# Editing a nanobody against a DUF1579 domain-containing protein

The target is a bacterial DUF1579 domain-containing protein.

Target sequence: MTGDVMGKPVVYDMLAGPTLAGAFTEIHMIDAKQPPEYEARVFIGYDDESDSIIAHWMDSFGARYSIPHGTGTLTADTIRFVVPYADGPFRDTLIYDEKGGAWQFVIEASQGDGSWKHFARYSVQPTDGRR

Starting nanobody, numbered sequentially along the chain: QVQLVESGGGSVQAGGSLRLSCAASGKTLYISYFGWFRQAPGKEREGVAALNDFYDKTYYADSVKGRFTVSLDNAKNTVYLQMNSLKPEDTALYYCAAARFGLGAKLTPESWDYWGQGTQVTVSA

Computed backbone of the complex, before any changes:
Amino acid sequence: MTGDVMGKPVVYDMLAGPTLAGAFTEIHMIDAKQPPEYEARVFIGYDDESDSIIAHWMDSFGARYSIPHGTGTLTADTIRFVVPYADGPFRDTLIYDEKGGAWQFVIEASQGDGSWKHFARYSVQPTDGRR
Amino acid sequence: QVQLVESGGGSVQAGGSLRLSCAASGKTLYISYFGWFRQAPGKEREGVAALNDFYDKTYYADSVKGRFTVSLDNAKNTVYLQMNSLKPEDTALYYCAAARFGLGAKLTPESWDYWGQGTQVTVSA
């Protein structure tokens, strides 16, 4: 698994799959280096009543970064949500390629004028992607 | 983890200058804030100068504006504090700090994740 954060290359082990009795999809990211220097678990759920994606980002920087949660939308092959951080909103886009069986995860930061600045990009494999 | 190592502290007479350096290593990839804080004996730790590298913004305490400059050398992962026109009230233990994007850290010590051990700056009258 390869990608970048602010243009700097990263190599993560990234796995995605259902969790909590299927109520959420979890994306588990862990730095491939030993010892790992970053780990995150992102929980993505869909709420039928509001027709909304709700996302929780938990990482090794600590619990205080796990709020606020993200909200967004699901379309046929795309999950998109916005986390309204105090420094400015981040927009997360997860696009599933059914033919390739892999997801692209793109993270962008609001610039305040309606435009978005690149923050990160990853390719994400299903939980059993080693088979 | 991020490791922060300060250098450049010392003693100087009032009106003098010092330049502090802080080398960052480890998981710096998600770090967007670098900054300098200080603590004098009997006082709380206070923000001195900070920058957000992702948005190219800098922040200064009112007491140091025009005298201190914070900068970052991205190639070396090293943040600097240039301190000019030093006063005895600038005497303190100076800490380098770093934080992830997200909390609006600026000059608020409680919003910073990683801290150096500190370097002493002493300004004689």

All structures and outcomes here are computed predictions, and none has been confirmed by experiment.

## Phe54→Val + Arg100→Ser + Glu110→Thr

The starting nanobody is the first reference. Its CDR2 residue Phe54 packs against target Met6, Ala109, Lys117 and Phe119. In CDR3, Arg100 forms a salt bridge with target Asp59 and contacts Phe61, Tyr65 and Tyr85, while Glu110 makes a backbone hydrogen bond to target Arg64.

The candidate ranks far worse, with no reliable binding pose. Shortening three contacting side chains together probably removes too much interface.

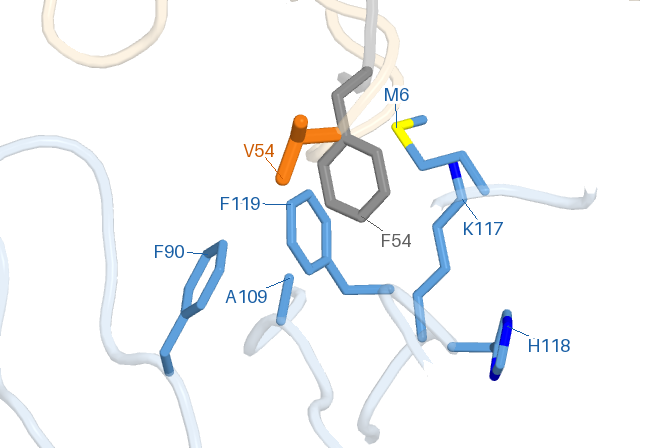
Phe54→Val near target Met6, Ala109, Lys117 and Phe119, with the old side chain gray, the new one orange and target residues blue. Only one of the repeated predictions is pictured each time, with dashes for its possible hydrogen bonds; the text counts only contacts that most of the models share.

## Ser111→Lys

Ser111 in CDR3 only grazes the target's helical residues Arg64 and Tyr65.

Predicted binding is stronger, and Lys111 enters the reference. The lysine is just as peripheral as the serine, so contacts do not explain the gain.

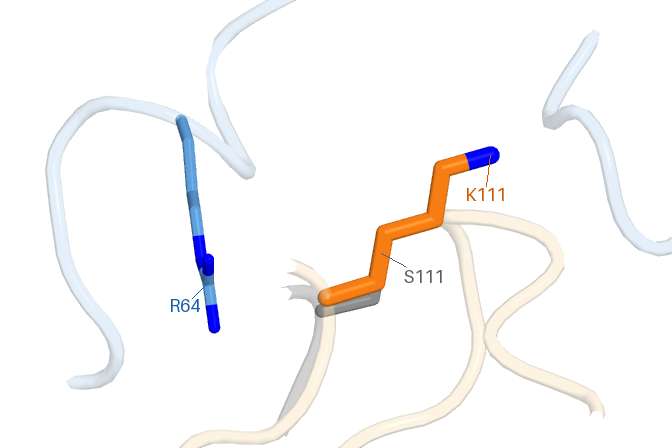
Ser111→Lys beside target Arg64.

## Trp112→Glu

Trp112 in CDR3 makes a backbone hydrogen bond to target Arg64.

This candidate underperforms in silico. Glu112 hardly reaches Arg64, and although binder Phe54 gains target Phe90, binder Tyr33 loses its hold on target Asp87. Replacing an aromatic ring with an acid may unsettle the surrounding loops.

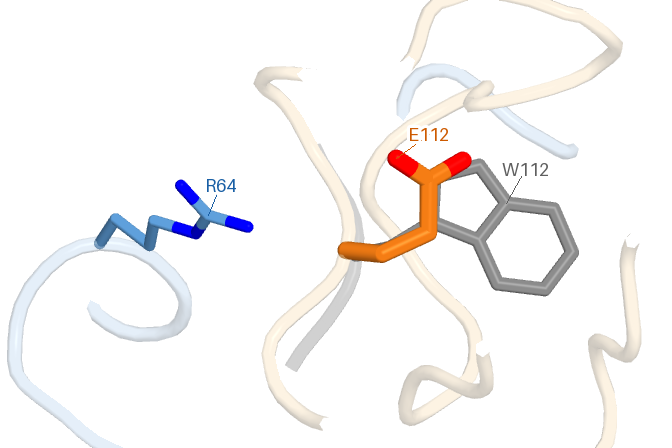
Trp112→Glu beside target Arg64.

## Arg100→Tyr + Phe101→Ile

Arg100 pairs with target Asp59, hydrogen-bonds to Tyr85 and lies against Phe61 and Tyr65. Its neighbor Phe101 rests on target Tyr85 and Phe90.

The pair ranks better, and both edits are carried forward. Tyr100 gives up Asp59 and Tyr85 but retains the Phe61 and Tyr65 contacts, while Ile101 sits against Asp87 and Phe90. CDR1 also shifts, gaining target Pro36 and losing Phe119 and Tyr122. A ring at 100 may suit this aromatic patch, though neither edit can be credited separately.

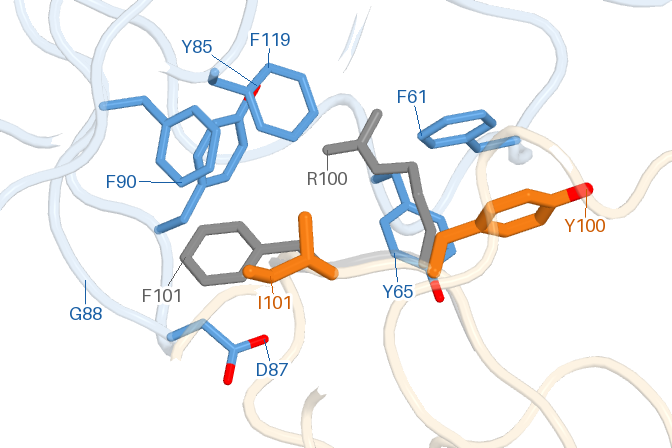
Arg100→Tyr + Phe101→Ile among target Phe61, Tyr65, Tyr85, Asp87 and Phe90.

## Gly102→Arg

Gly102 in CDR3 uses its backbone to hydrogen-bond with the target loop at Ala86 and Asp87.

The ranking is essentially unchanged, so the reference stays. Arg102 preserves those bonds, forms a salt bridge with target Asp59 and lies along Phe61, Tyr65 and Tyr85. The cost of burying a flexible, charged side chain may offset these additions.

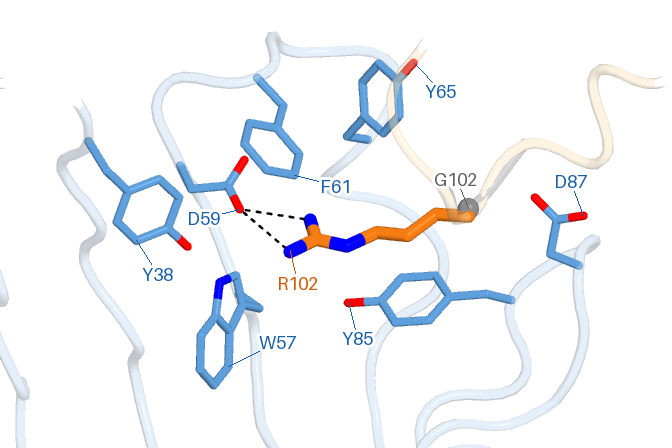
Gly102→Arg with target Asp59, Phe61, Tyr65, Tyr85 and Asp87.

## Tyr30→Gly + Ile101→Val + Trp112→Tyr

Tyr30 in CDR1 nestles against target Val5, Glu37, Tyr38 and Phe61 and hydrogen-bonds to Tyr12. Ile101 touches target Asp87 and Phe90, and Trp112 has its backbone bond to Arg64.

The combination is computed to be strongly unfavorable, and no dependable pose emerges. Removing the well-connected ring at 30 is a plausible cause, but the edits are not separated.

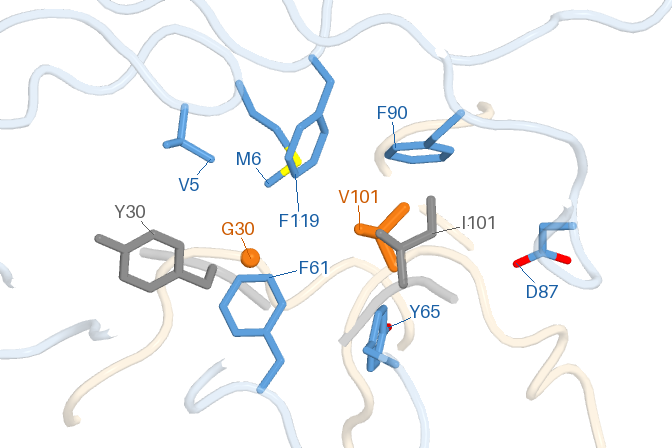
Tyr30→Gly + Ile101→Val near target Val5, Phe61, Asp87 and Phe90.

## Tyr30→His

Here the only edit is to Tyr30, with its contacts to target Val5, Tyr12, Glu37, Tyr38 and Phe61.

Predicted binding is about the same, and the reference keeps tyrosine. His30 retains all these partners except Glu37, including the hydrogen bond to Tyr12. A smaller polar ring apparently does much the same job.

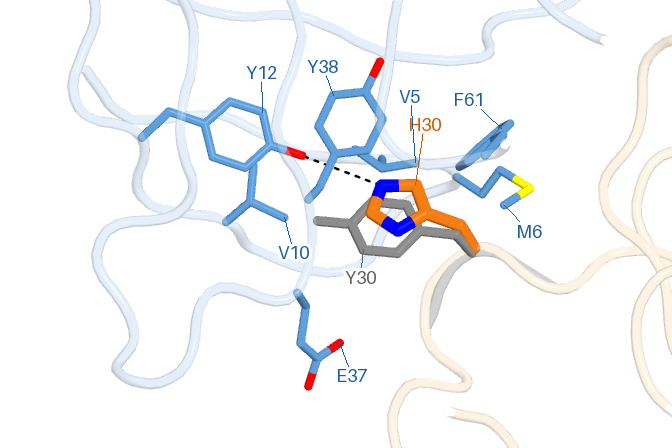
Tyr30→His among target Val5, Tyr12, Glu37, Tyr38 and Phe61.

## Asp113→His

Asp113 in CDR3 forms a salt bridge with target Arg64 and both packs against and hydrogen-bonds to Tyr65.

The candidate is predicted to bind much more weakly. His113 still touches Tyr65 but makes neither polar interaction. Binder Tyr55 also loses its bond to target Ser110, and a new salt bridge from binder Lys27 to target Glu37 does not compensate. The short carboxylate seems to anchor CDR3 to the target helix.

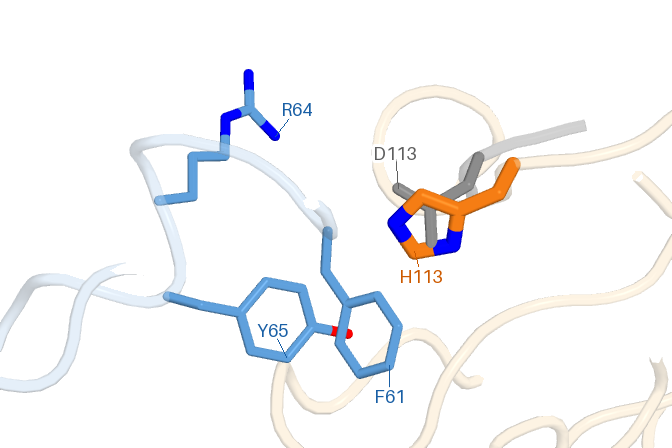
Asp113→His with target Phe61, Arg64 and Tyr65.

## Tyr30→Gly + Ile101→Val + Lys111→Leu

Tyr30 occupies the site around target Tyr12, Tyr38 and Phe61, Ile101 meets Asp87 and Phe90, and Lys111 skims Arg64 and Tyr65.

This set ranks worse. Gly30 merely brushes target Met6 and Phe61, Val101 loses Phe90, and Leu111 gains a backbone hydrogen bond to Arg64. Both candidates combining Gly30 and Val101 fall behind, which suggests that the lost packing matters at one or both positions.

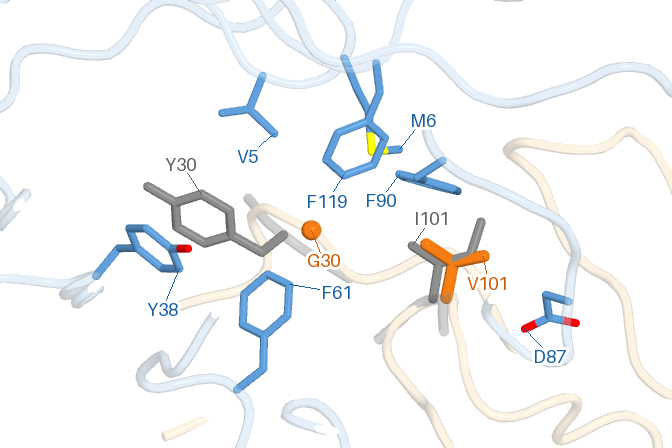
Tyr30→Gly + Ile101→Val with target Val5, Met6, Tyr38, Phe61, Asp87 and Phe90.

## Leu29→Asp + Ser32→Ala + Gly102→Lys

In CDR1, Leu29 leans on target Lys8 and Ser32 lightly touches Met6. Gly102 bonds through its backbone to target Ala86 and Asp87.

The candidate is level with the reference and is not adopted. Asp29 adds a backbone bond to Lys8 but sits near the like-charged target Glu37, and Ala32 makes no lasting contact. Lys102 keeps the backbone bonds and packs against target Tyr65, Tyr85 and Phe90, while binder Tyr100 loses its bond to Tyr65. Gains and losses may cancel.

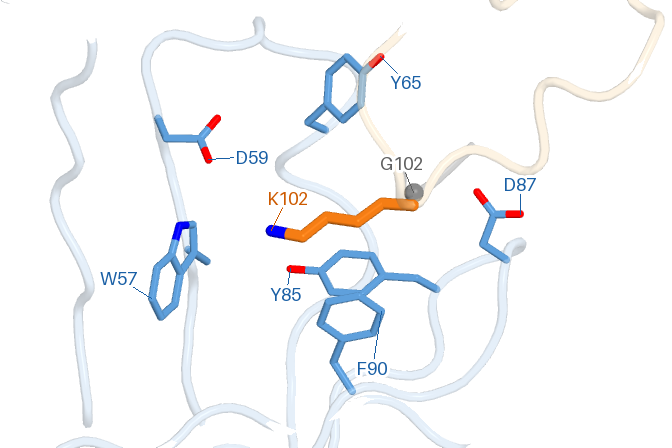
Gly102→Lys among target Asp59, Tyr65, Tyr85, Asp87 and Phe90.

## Tyr55→His + Gly104→Asn + Asp113→Glu

Tyr55 in CDR2 rests on target Ala109 and hydrogen-bonds to the Ser110 backbone. Gly104 in CDR3 makes a backbone bond to target Asp87, and Asp113 holds Arg64 and Tyr65.

Predicted binding is far weaker, and the pose is uncertain. Asparagine could crowd the Asp87 loop, or glutamate could overshoot the position that aspartate fills. Any of the three edits might be responsible.

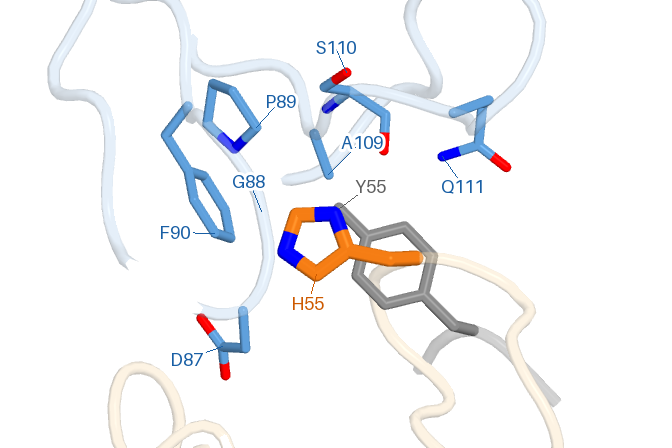
Tyr55→His near target Asp87, Phe90, Ala109 and Ser110.

## Phe54→Gly + Tyr100→Phe + Ala105→Leu

Phe54 covers target Met6, Ala109, Lys117, His118 and Phe119. Tyr100 lies against target Phe61 and Tyr65, and Ala105 in CDR3 sits just within reach of Asp87.

The candidate underperforms badly in silico and has no trustworthy pose. Tyr100→Phe removes only a hydroxyl, so losing the whole ring at 54 is a likelier cause, although the bulkier Leu105 may contribute.

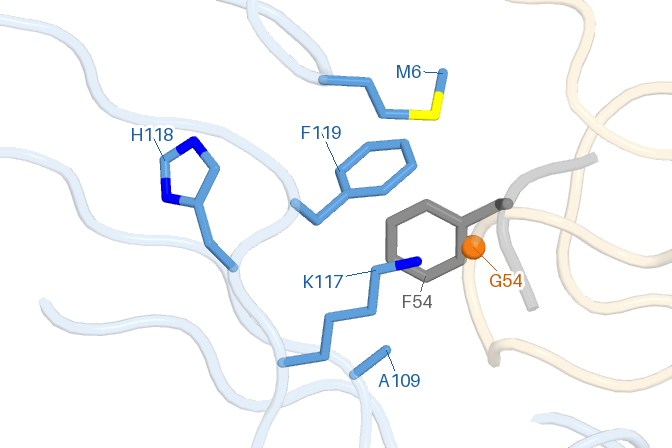
Phe54→Gly with target Met6, Ala109, Lys117, His118 and Phe119.

## Tyr33→Lys + Ile101→Phe

Tyr33 in CDR1 packs against and hydrogen-bonds to target Asp87. Ile101 touches the same aspartate and target Phe90.

The pair ranks far worse, with no convincing placement on the target. Phe101 was compatible with the starting pose, which casts suspicion on Lys33: an opposite charge may not replace the ring's fit against Asp87. Phe101 could also sit poorly beside Tyr100.

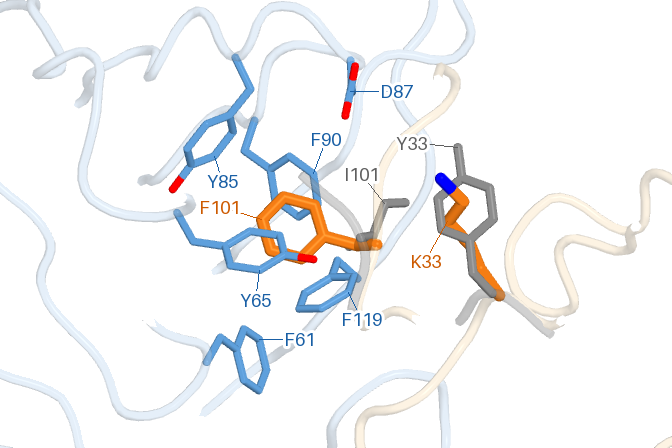
Tyr33→Lys + Ile101→Phe near target Tyr85, Asp87, Phe90 and Phe119.

## Tyr30→His + Tyr100→Arg + Lys111→Glu

Tyr30 hydrogen-bonds to target Tyr12 and packs nearby, Tyr100 contacts Phe61 and Tyr65, and Lys111 lies at the edge of Arg64 and Tyr65.

These edits are computed to be very unfavorable. Arg100 restores the salt bridge to target Asp59 and Glu111 makes a backbone bond to Arg64. However, hydrogen bonds disappear from binder positions 30, 55, 100 and 103 to target Tyr12, Ser110, Tyr65 and Asp87, respectively. His30 alone was neutral, so the changes at 100 and 111, both from earlier winning candidates' residues, are the likelier causes.

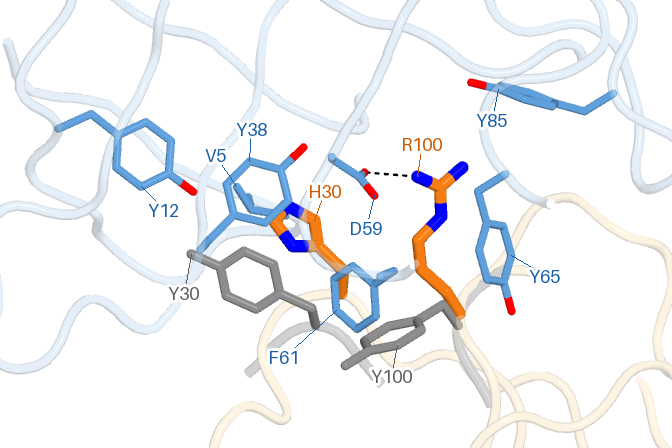
Tyr30→His + Tyr100→Arg with target Tyr12, Tyr38, Asp59, Phe61 and Tyr65.

## Gly102→Val

Gly102 holds the CDR3 backbone against target Ala86 and Asp87.

This candidate is predicted to bind far more weakly, and its pose is unresolved. Arginine and lysine both fit here, so size alone is an unlikely explanation. Valine branches right next to the backbone and may crowd the target loop or distort the hydrogen bonds.

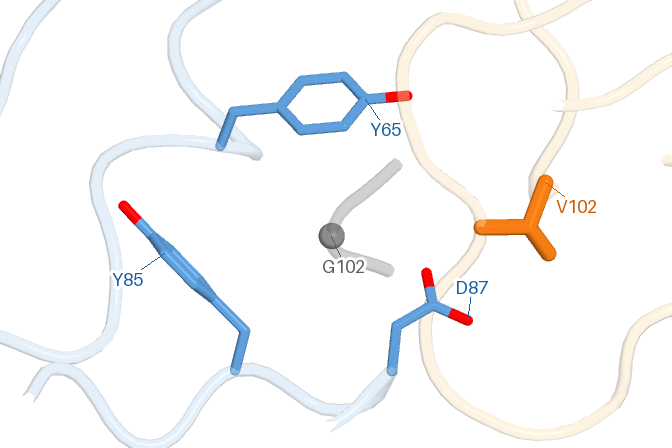
Gly102→Val laid onto the reference pose, with target Tyr65, Tyr85 and Asp87.

## Tyr55→Phe + Gly102→Arg + Trp112→Tyr

Tyr55 contacts target Ala109 and Ser110. Gly102 makes backbone bonds to target Ala86 and Asp87, and Trp112 makes one to Arg64.

The candidate outperforms the reference in silico and replaces it. Phe55 keeps Ala109 without the Ser110 bond, and Tyr112 only grazes Arg64. Arg102 retains the backbone bonds, pairs with Asp59, packs against Phe61, Tyr65 and Tyr85, and hydrogen-bonds to the Tyr65 backbone. Binder Phe54 regains a backbone bond to target Lys117. Since Arg102 alone was neutral, the gain probably involves one or both aromatic swaps, perhaps by letting the loops settle differently.

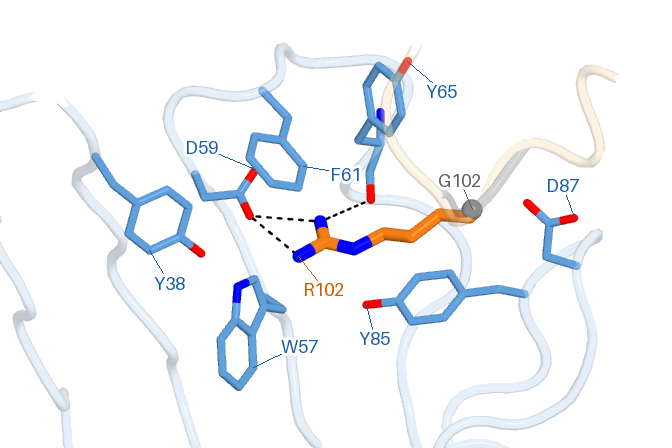
Gly102→Arg among target Trp57, Asp59, Phe61, Tyr65, Tyr85 and Asp87.

## Leu29→Tyr + Phe54→Ile + Ala105→Lys

Leu29 touches target Lys8, Phe54 spans Met6, Ala109 and Lys117 through Phe119, and Ala105 is marginally in contact with Asp87.

The candidate ranks far worse and yields no reliable pose. Isoleucine is hydrophobic but may not cover this patch as a flat ring does. Every candidate replacing Phe54 fares badly, though each carries other edits too.

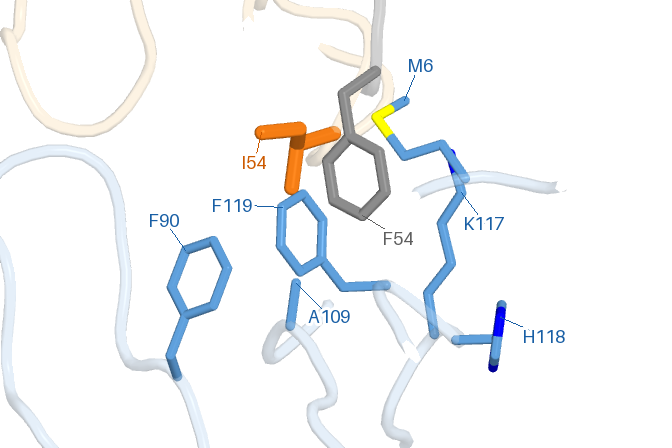
Phe54→Ile with target Met6, Ala109, Lys117, His118 and Phe119.

## What this target wants from a binder

The best design carries Tyr55→Phe + Arg100→Tyr + Phe101→Ile + Gly102→Arg + Ser111→Lys + Trp112→Tyr. It ranks far better than the start, and its predicted interface is moderately confident.

Final sequence: QVQLVESGGGSVQAGGSLRLSCAASGKTLYISYFGWFRQAPGKEREGVAALNDFFDKTYYADSVKGRFTVSLDNAKNTVYLQMNSLKPEDTALYYCAAAYIRLGAKLTPEKYDYWGQGTQVTVSA

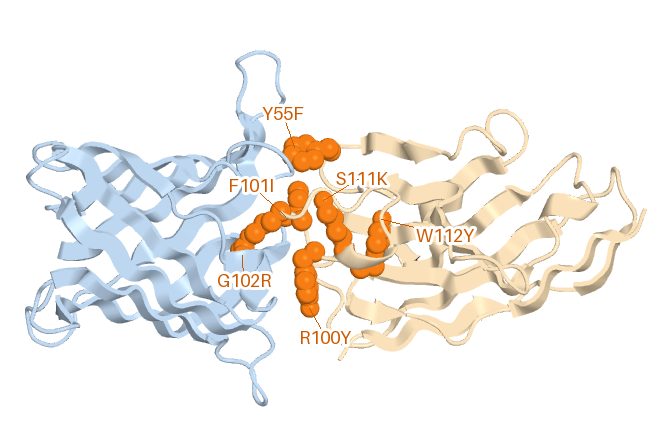
The whole final complex, with the target pale blue, the binder pale orange and side chains that differ from the start as orange spheres.

In CDR1 and CDR2, the predictions favor rings. Tyrosine or histidine at binder position 30 reaches target Tyr12, Tyr38 and Phe61, Tyr33 holds target Asp87, and Phe54 covers the patch around target Ala109 and Phe119. Position 55 can do without its hydroxyl.

In CDR3, they favor Tyr100 with Ile101 against the target's aromatic residues, backbone hydrogen bonds from positions 102 to 104 to the target's Asp87 loop, and Asp113 against target Arg64 and Tyr65. Position 102 accepts glycine or a long basic side chain, with arginine able to reach target Asp59. At the edge, the predictions favor lysine at 111 and an aromatic residue at 112.

The clearest edits to avoid, each unfavorable on its own in the predictions, are valine at 102, glutamate at 112 and histidine at 113. Removing the rings at 30, 33 or 54, or enlarging 104 or 105, also looks risky, though that evidence comes only from combined edits.